# Reshaping a nanobody paratope against a PqqD family chaperone

The target is a PqqD family peptide modification chaperone from *Allosaccharopolyspora coralli*, possibly one domain of a longer protein. Proteins of this family bind a precursor peptide and help present it to the enzymes that modify it. The binder is a nanobody of 120 residues. Both chains are numbered sequentially as shown.

Target: MKVNLCRHVTHSAFPDGSAVLLDGKAGRYWQLNETGNLMLKHLLSGQSATETARLMGSELPVSPAQLEHDLAILITQLESANLVRRKK

Starting nanobody: DVQLVESGGGLVQPGGSLRLSCAASGDILSLYNMGWYRQAPGKQRELVATISAYGSTDYADSVKGRFTISRDNAKNTVYLQMNSLRPEDTAVYYCNAKNKFFPSPNGEYWGQGTLVTVSS

In silico complex, binder last:
């Protein structure tokens, strides 16, 4: 599944690898840790949840299948919060 | 949104046991690091125990060996088993969930709390 940031959302990365998503329309923000930011960057570059889970699975003590499940739920949460939209 | 509902509090004598439960809304607990906090009257809220999304646990020194945190992702529930209770464990106990990728401010949730009273 491929996603884009919504137009009103700004992604700002920090030197320690963390980032912030700012929802300029709602005036809310979401603070991402390094792992969360890396996950988002992969998804925004057009990688599927499956490929993202494979690439990140070597860095986390969790099965690729469990991570893929978690990423699918996370994408749904981001979409429901109007932070991302699905492509095609 | 994640909603958290604590239960299992009550009145217990010193040396007794209680088991607290924290039920989360939805089938999504695997995304969250979970914790129990407590606040006694007139004191700051303090960490009691945490359990990561991957099962790793940590405890405040004051409760080590007496309290055990666990999670059951299939039941979407986190537990705190409290043994050998002391009067100083008297507090309102709160369940906390933090998203394992973006924990704050919009990735963190709190329950409303359950009262534990340890008294003769």
């Amino acid at each position: 599944m491929k996603v884009n940031l919504c137009r009103h959302v700004t992604h700002s990365a920090f030197p320690d690898g963390s980032a912030v998503l700012l929802d300029g329309k709602a005036g809310r923000y979401w603070q991402l840790n390094e792992t969360g930011n890396l996950m988002l960057k992969h998804l925004l570059s057009g990688q599927s949840a499956t490929e993202t889970a494979r690439l990140m699975g070597s860095e986390l003590p969790v099965s690729p299948a469990q991570l893929e499940h978690d990423l699918a739920i996370l994408i749904t949460q981001l979409e429901s919060a109007n932070l991302v939209r699905r492509k095609k | 949104d994640v909603q958290l509902v604590e239960s299992g509090g009550g009145l217990v004598q010193p040396g007794g046991s209680l088991r607290l439960s924290c039920a989360a809304s939805g089938d999504i607990l695997s995304l969250y690091n979970m914790g129990w906090y407590r606040q006694a009257p007139g004191k700051q809220r303090e960490l009691v125990a945490t359990i990561s999304a991957y099962g790793s646990t940590d405890y405040a020194d004051s409760v080590k060996g007496r309290f055990t945190i666990s999670r059951d992702n299939a039941k979407n529930t986190v537990y705190l088993q409290m043994n050998s209770l002391r009067p100083e464990d008297t507090a309102v106990y709160y369940c906390n969930a933090k998203n394992k990728f973006f924990p704050s401010p919009n990735g963190e949730y709190w329950g409303q709390g359950t009262l534990v009273t340890v008294s003769s």

The site on the target combines a strand, R28 to L32, with the loop residue N33 and helical residues that include T35, G36, M39, D70, I73, L74, Q77 and L78. It is largely nonpolar, with W30, L32, M39, L74 and L78 exposed to the binder, but it also carries an acid, D70, and the polar side chains of Q31 and Q77. In the starting model, CDR3 of the nanobody does most of the work: F101 and F102 cover the nonpolar surface, while K100, S104 and N106 make polar contacts. CDR1 reaches D70, I73 and Q77, and Y54 in CDR2 touches P61 and V62.

Every structure and every verdict on binding below is computed, from modelled complexes and the scores of their interfaces; nothing is measured. Each mutant is compared with the parent, the best design up to that point.

## 1. D to A at 27, L to W at 31, Y to L at 32, K to R at 100

Three of these changes fall in CDR1 and one in CDR3. In the parent, D27 only grazes the target's I73, L31 packs against D70 and I73, and Y32 hydrogen-bonds to Q77. K100 forms a salt bridge with D70 and a backbone hydrogen bond to N33.

The affinity predicted for the four changes together trails that of the parent by a wide margin, and the parent stands. The model finds no reliable placement for the new side chains, so their contacts cannot be read. Leucine at 32 cannot replace the tyrosine's hydrogen bond, which may contribute, but the loss cannot be assigned to any one change.

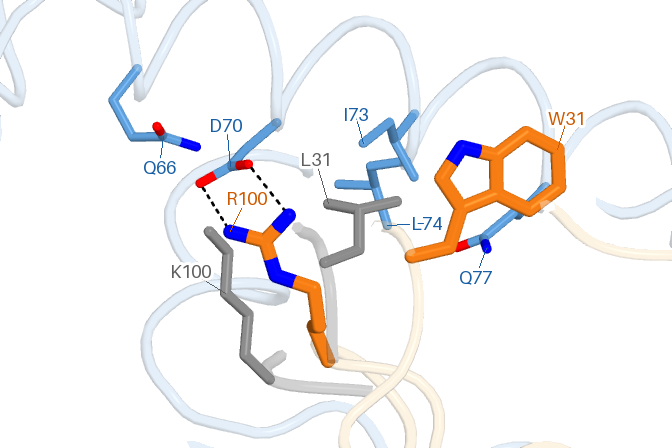
Close-up of L31W and K100R, with the old side chains in gray, the new ones in orange and the target's residues, including D70, I73 and Q77, in blue. Only one of the repeated predictions is pictured each time, with dashes for its possible hydrogen bonds; the text counts only contacts that most of the models share.

## 2. K to H at 100, F to L at 101, P to Y at 105, N to M at 106

All four changes lie in CDR3. K100 has the contacts already described. F101 pairs with N33 backbone to backbone and packs on T35, G36, M39 and L74. P105 rests on Y29, and N106 hydrogen-bonds to R28 and to the backbone of Y29 while packing on W30.

With these four changes in place, predicted binding falls sharply, and the parent is kept. Again no dependable pose emerges. Methionine cannot make the hydrogen bonds of the N106 side chain, a plausible part of the cost, though the changes are not separated here.

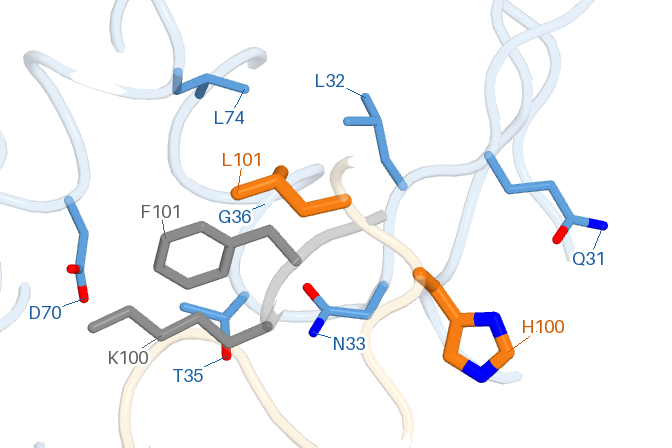
Close-up of F101L and K100H, with target residues N33, T35, G36, D70 and L74 among those drawn.

## 3. N to R at position 99

N99 opens the contacting stretch of CDR3. In the parent it makes only slight contact with the target's L74 and Q77.

Variant N99R, scored against the target: a large predicted loss in affinity. The parent does not change. The arginine has no trustworthy position in the model. A likely reason is that a long, charged side chain is poorly suited to a place beside the nonpolar L74.

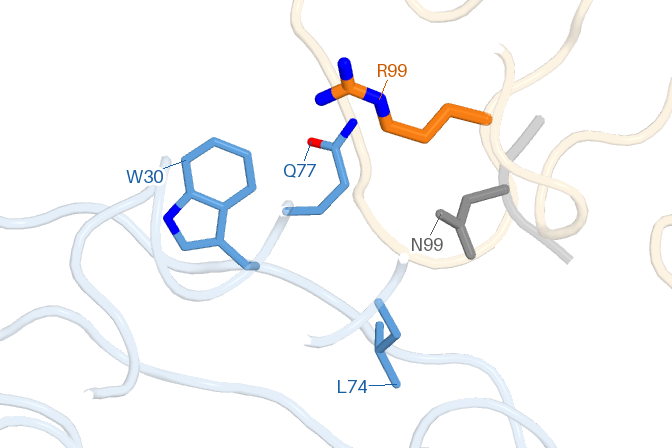
Close-up of N99R, with target residues W30, L74 and Q77.

## 4. Y to F at 32, Y to K at 54, F to L at 102, S to I at 104

This mutant touches all three loops. Y32 hydrogen-bonds to Q77, and Y54 packs on P61 and V62. F102 covers W30, L32, L74 and L78, while S104 pairs with the backbone of Q31 and also hydrogen-bonds to it through its side chain.

The affinity of the variant with all four changes is estimated to be far lower than that of the parent, which is retained. The predicted pose is too uncertain to show what replaces the old contacts. Phenylalanine at 32 and isoleucine at 104 both lack the hydroxyl of the residue they replace, so lost polar contacts may matter, but the blame cannot be divided.

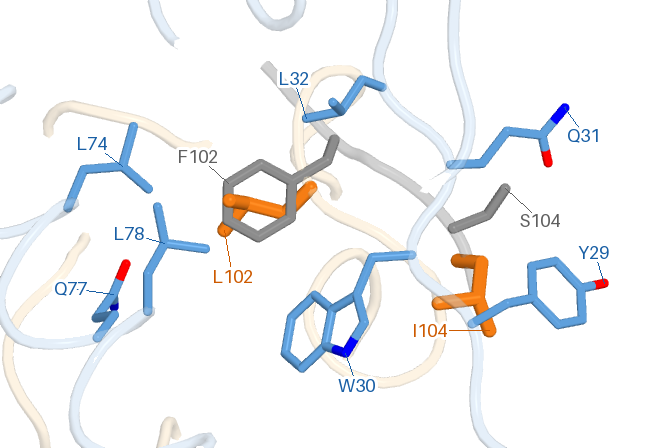
Close-up of F102L and S104I, the variant laid onto the earlier design's pose, with target residues W30, Q31, L32, L74 and L78 among those drawn.

## 5. K to R at position 100

Here the change at 100 stands alone. K100 holds D70 through a salt bridge and N33 through its backbone.

When K to R is applied, binding to the target should persist about unchanged, according to the prediction, and the parent is kept. R100 preserves both contacts, as expected when one positive charge replaces another. Elsewhere, I28 loses its packing on I73 and Y32 its hydrogen bond to Q77, with little apparent cost. The arginine is therefore unlikely, by itself, to explain the failure of the first mutant.

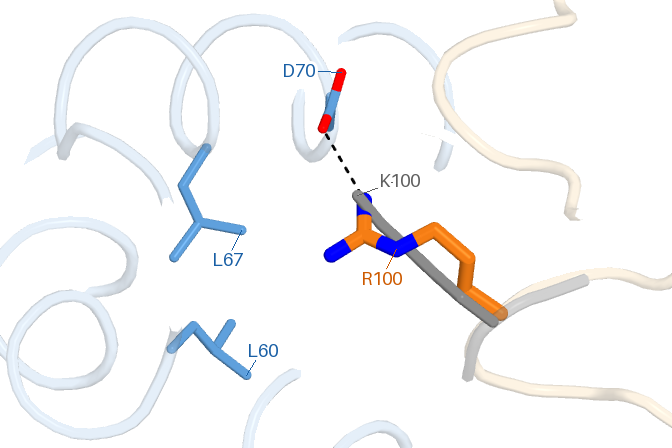
Close-up of K100R, with target residues L60, L67 and D70.

## 6. S to N at position 104

S104 sits against the target's edge strand, where it forms a backbone pair with Q31 and a further hydrogen bond to the same residue.

Computed for S104N: weaker binding to the target. The parent remains. No clear placement is found for the asparagine. It is polar, like serine, so polarity alone does not explain the loss; its greater size may be the problem.

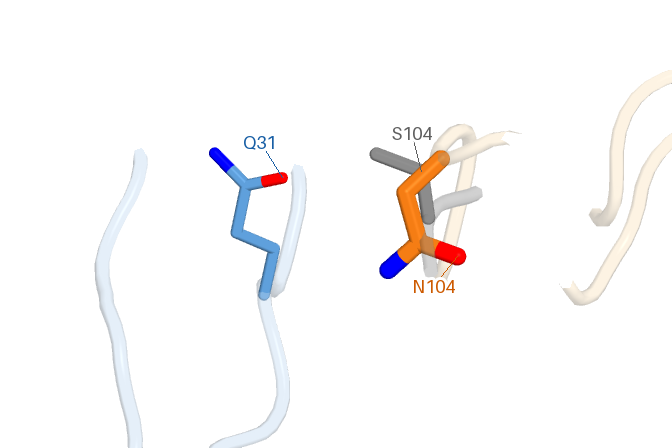
Close-up of S104N, with target residue Q31.

## 7. L to Y at position 31

L31, in CDR1, lies against the helix that carries D70 and I73 and packs on both.

The affinity predicted for L31Y trails that of the parent, which carries on unaltered. The tyrosine's position is not resolved with confidence. It is bulkier than leucine and brings a polar hydroxyl toward the nonpolar I73, either of which could disturb the packing.

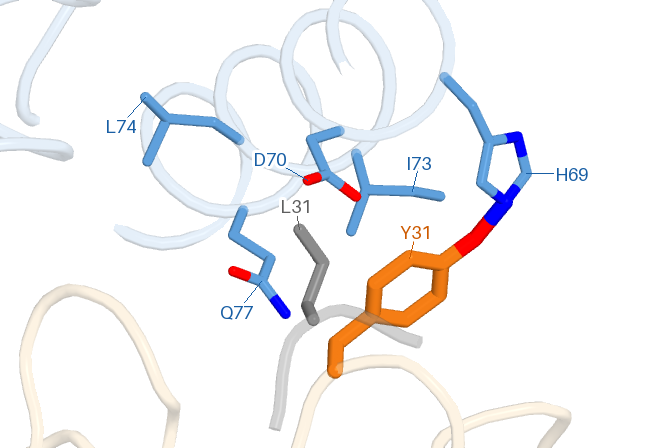
Close-up of L31Y, with target residues D70, I73, L74 and Q77 among those drawn.

## 8. F to Y at position 101

F101 is the central aromatic of CDR3. It pairs with N33 through the backbone and packs on T35, G36, M39 and L74.

With tyrosine in place, predicted binding stays about level, and the parent keeps its phenylalanine. Y101 retains the backbone pair and the packing on T35, G36 and M39. It exchanges L74 for D70, to which it also hydrogen-bonds, while S30 loses its own hydrogen bond to D70. One polar contact with the acid seems simply to replace another.

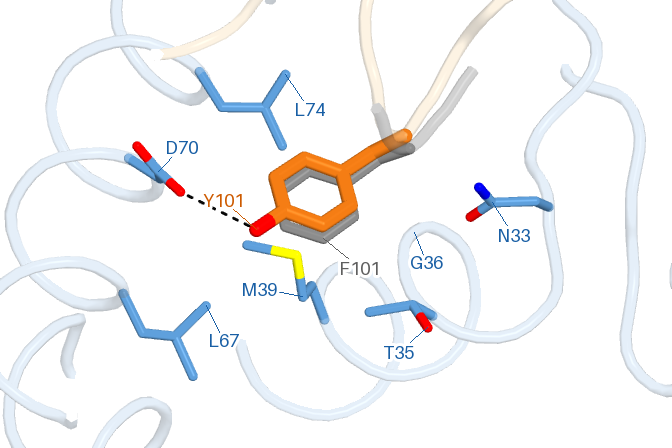
Close-up of F101Y, with target residues N33, T35, G36, M39 and D70 among those drawn.

## 9. P to L at position 103

P103 lies near the tip of CDR3 and just grazes the target's Q31.

Variant P103L, scored against the target: a predicted gain in affinity. L103 enters the parent. It pairs with Q31 backbone to backbone and packs on Q31, L32 and N33. The whole pose shifts: Y54 now packs on Q66 and D70 and hydrogen-bonds to D70, while I28, S30 and L31 give up contacts with I73 or D70. The larger nonpolar side chain probably helps by covering more of the strand.

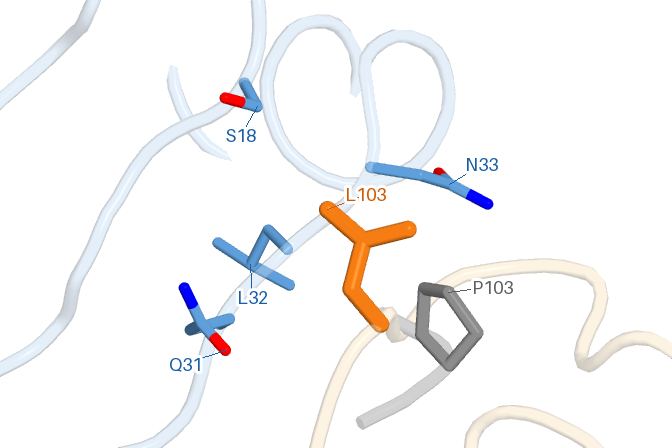
Close-up of P103L, with target residues Q31, L32 and N33 among those drawn.

## 10. P to Q at position 105

In the shifted pose of the new parent, P105 packs on the target's W30.

The P105Q variant's affinity for the target is estimated to be lower than that of the parent, so proline stays. Q105 finds no lasting contact, and S104 loses its backbone pair with Q31, although K100 now packs on D70. A polar side chain without a partner is probably a poor exchange for a nonpolar one resting on tryptophan.

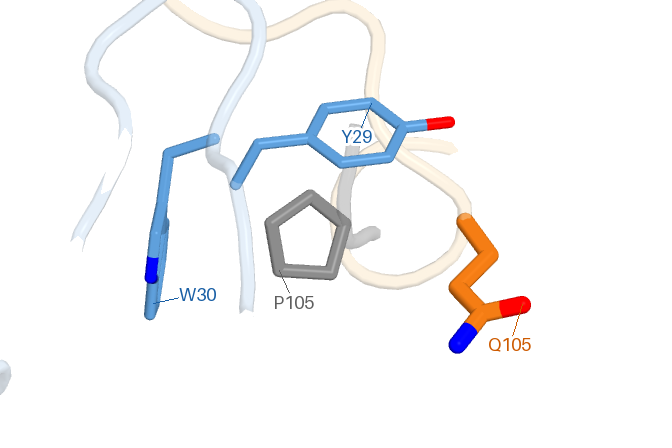
Close-up of P105Q, with target residues Y29 and W30.

## 11. N to H at 99, F to Y at 101, F to G at 102, P to Q at 105

These four changes are made together on the parent carrying L103. N99 there has a backbone hydrogen bond to N33. F101 pairs with N33 and packs on G36, M39, D70, I73 and L74. F102 covers W30, L32, L74, Q77 and L78, and P105 packs on W30.

When the four are applied, contact with the target should strengthen, according to the prediction, and all four join L103 in the parent. The pose shifts again. H99 hydrogen-bonds to Q77, Y101 to D70 and Q105 to R28, with Q105 also packing on W30. G102 makes only light contact. CDR1 gains contacts through D27, S30 and L31, while Y54 loses V62 and L103 loses its contacts with Q31. The new polar partners may repay the lost phenylalanine, but the gain belongs to the set. Glutamine at 105, unfavorable alone, now has partners.

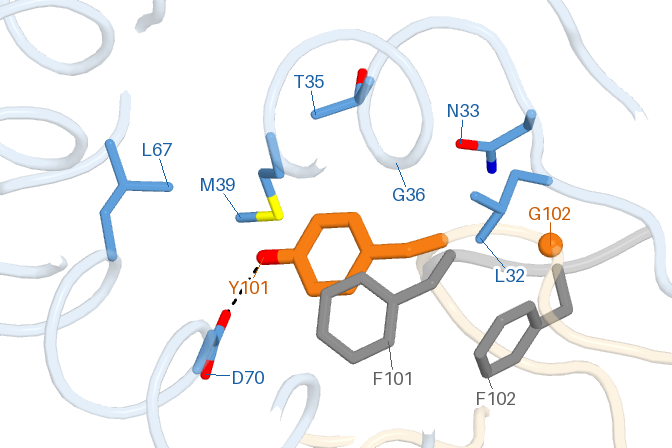
Close-up of F101Y and F102G, with target residues L32, N33, T35, G36, M39 and D70 among those drawn.

## 12. Y to S at position 54

Y54 is the main CDR2 contact. It packs on Q66 and D70 and hydrogen-bonds to D70.

Computed for Y54S: about unaltered binding to the target. The parent keeps its tyrosine. S54 makes no steady contact, presumably because it is too short to reach. The tyrosine's contacts therefore seem to add little to the predicted affinity, perhaps because Y101 and K100 also engage D70.

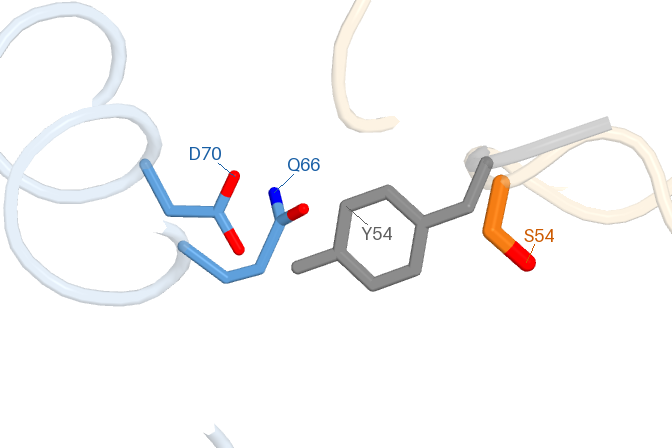
Close-up of Y54S, with target residues Q66 and D70.

## 13. I to M at 28, Y to V at 101, S to D at 104, G to R at 107

I28 makes a backbone hydrogen bond to Q77. Y101 pairs with N33, packs on T35, G36, M39 and D70, and hydrogen-bonds to D70. S104 holds Q31 in two ways, and G107 barely meets it.

The affinity predicted for these four changes together trails that of the parent by a wide margin, and none is adopted. The model offers no firm pose. Valine is smaller than tyrosine and has no hydroxyl for D70, a likely contribution, but the other three changes may share the blame.

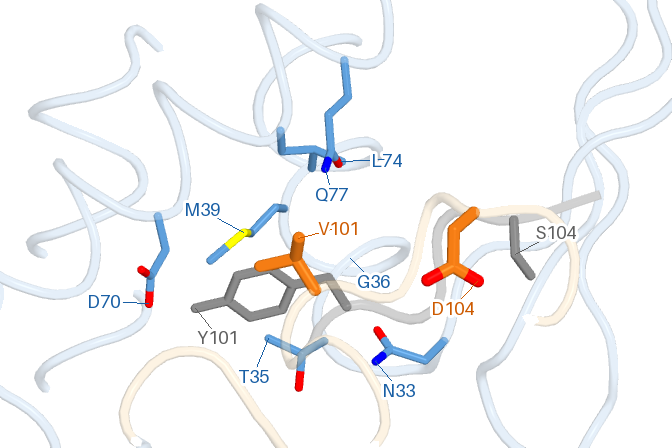
Close-up of Y101V and S104D, with target residues N33, T35, G36, M39 and D70 among those drawn.

## 14. G to A at position 102

G102 passes close to the target's Q31, L32 and N33 without making a substantial contact.

With alanine in place, predicted binding falls sharply, and glycine is kept. The alanine has no settled position in the model. The change adds only a methyl group, so the loop in its present pose may have no room for one. The phenylalanine once found here belonged to a different pose.

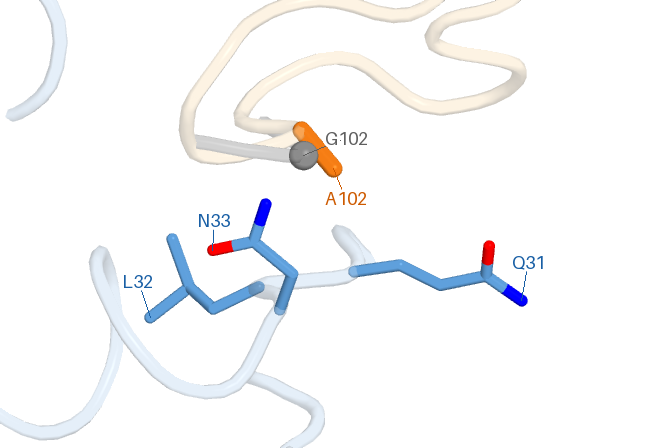
Close-up of G102A, with target residues Q31, L32 and N33.

## 15. S to F at position 104

S104 still makes its backbone pair and its additional hydrogen bond with Q31.

Variant S104F, scored against the target: a large predicted loss in affinity. Serine remains in the parent. F104 only skims W30 and Q31, and both hydrogen bonds are gone. D27 and S30 also lose their packing on Q77 and I73. A large aromatic ring, unable to hydrogen-bond through its side chain, appears to displace the strand contact.

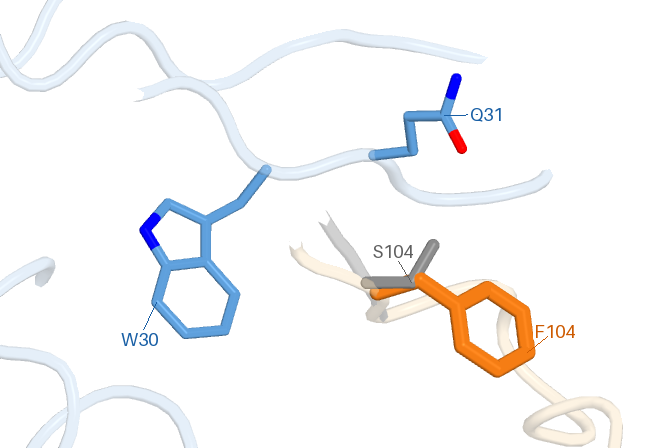
Close-up of S104F, with target residues W30 and Q31.

## 16. K to I at position 100

K100 still forms its salt bridge with D70 and its backbone hydrogen bond to N33.

The K100I variant's affinity for the target is estimated to be higher than that of the parent, and I100 is carried forward. The backbone bond to N33 survives, the salt bridge disappears, and I28 gains packing on I73. Burying a charge means stripping water from it, a cost the salt bridge may not have repaid. Y101 remains hydrogen-bonded to D70.

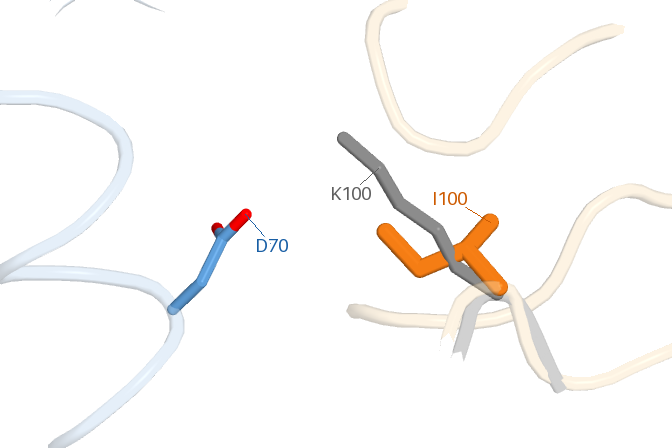
Close-up of K100I, with target residue D70.

## 17. I to S at position 28

I28 packs on I73 and makes a backbone hydrogen bond to Q77.

When I to S is applied, contact with the target should persist about unchanged overall, according to the prediction, and isoleucine stays. S28 merely brushes Q77, and D27 loses its contacts with that residue, while L103 gains packing on it. That new nonpolar contact may offset part of what is lost.

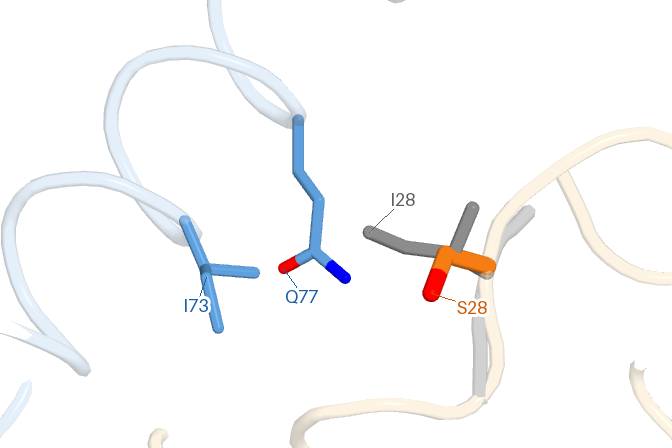
Close-up of I28S, with target residues I73 and Q77.

## The best design

The best design is the parent after the change at 100. It carries H99, I100, Y101, G102, L103 and Q105, and its predicted affinity is far higher than that of the starting nanobody. Its modelled interface is confident.

Final nanobody: DVQLVESGGGLVQPGGSLRLSCAASGDILSLYNMGWYRQAPGKQRELVATISAYGSTDYADSVKGRFTISRDNAKNTVYLQMNSLRPEDTAVYYCNAKHIYGLSQNGEYWGQGTLVTVSS

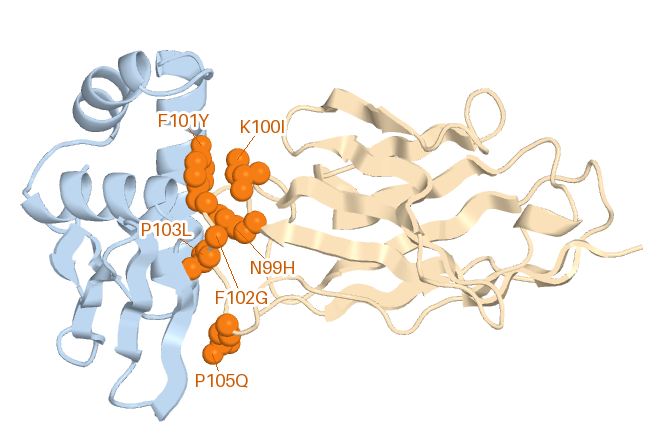
The whole final complex, with the target in pale blue, the binder in pale orange and the side chains that differ from the start shown as orange spheres.

## What this target wants from a binder

The predictions favor a CDR3 that lies along the target's strand from W30 to N33 and places an aromatic residue at 101 over T35, G36 and M39. Phenylalanine and tyrosine are about equal there when exchanged alone; leucine and valine appear only in mutants that fail as a group. At 103, a nonpolar leucine is favored over proline, and in the final model it covers W30, L32 and L78.

Position 104 calls for a small serine that can hold Q31. Asparagine and phenylalanine each lower predicted binding on their own, so added bulk is best avoided. Glycine is favored at 102 in the final pose, where even alanine is costly. Leucine suits position 31, against D70 and I73, better than tyrosine does.

D70 invites a positive charge, yet the predictions do not reward one at 100: arginine only matches lysine, and isoleucine improves on it in the later pose. A hydrogen bond from Y101 may be enough for this acid. Arginine at 99 is strongly disfavored. Histidine at 99 and glutamine at 105 belong to a favorable set, but their separate worth is unknown, and glutamine at 105 is unfavorable alone in the earlier pose.

Positions 28 and 54 tolerate serine with little predicted change, so they appear to be secondary. The broader lesson is to secure the strand contacts and the central aromatic first, keep side chains small where the loop runs close to the target, and judge each polar or charged residue by whether it finds a partner in the pose at hand.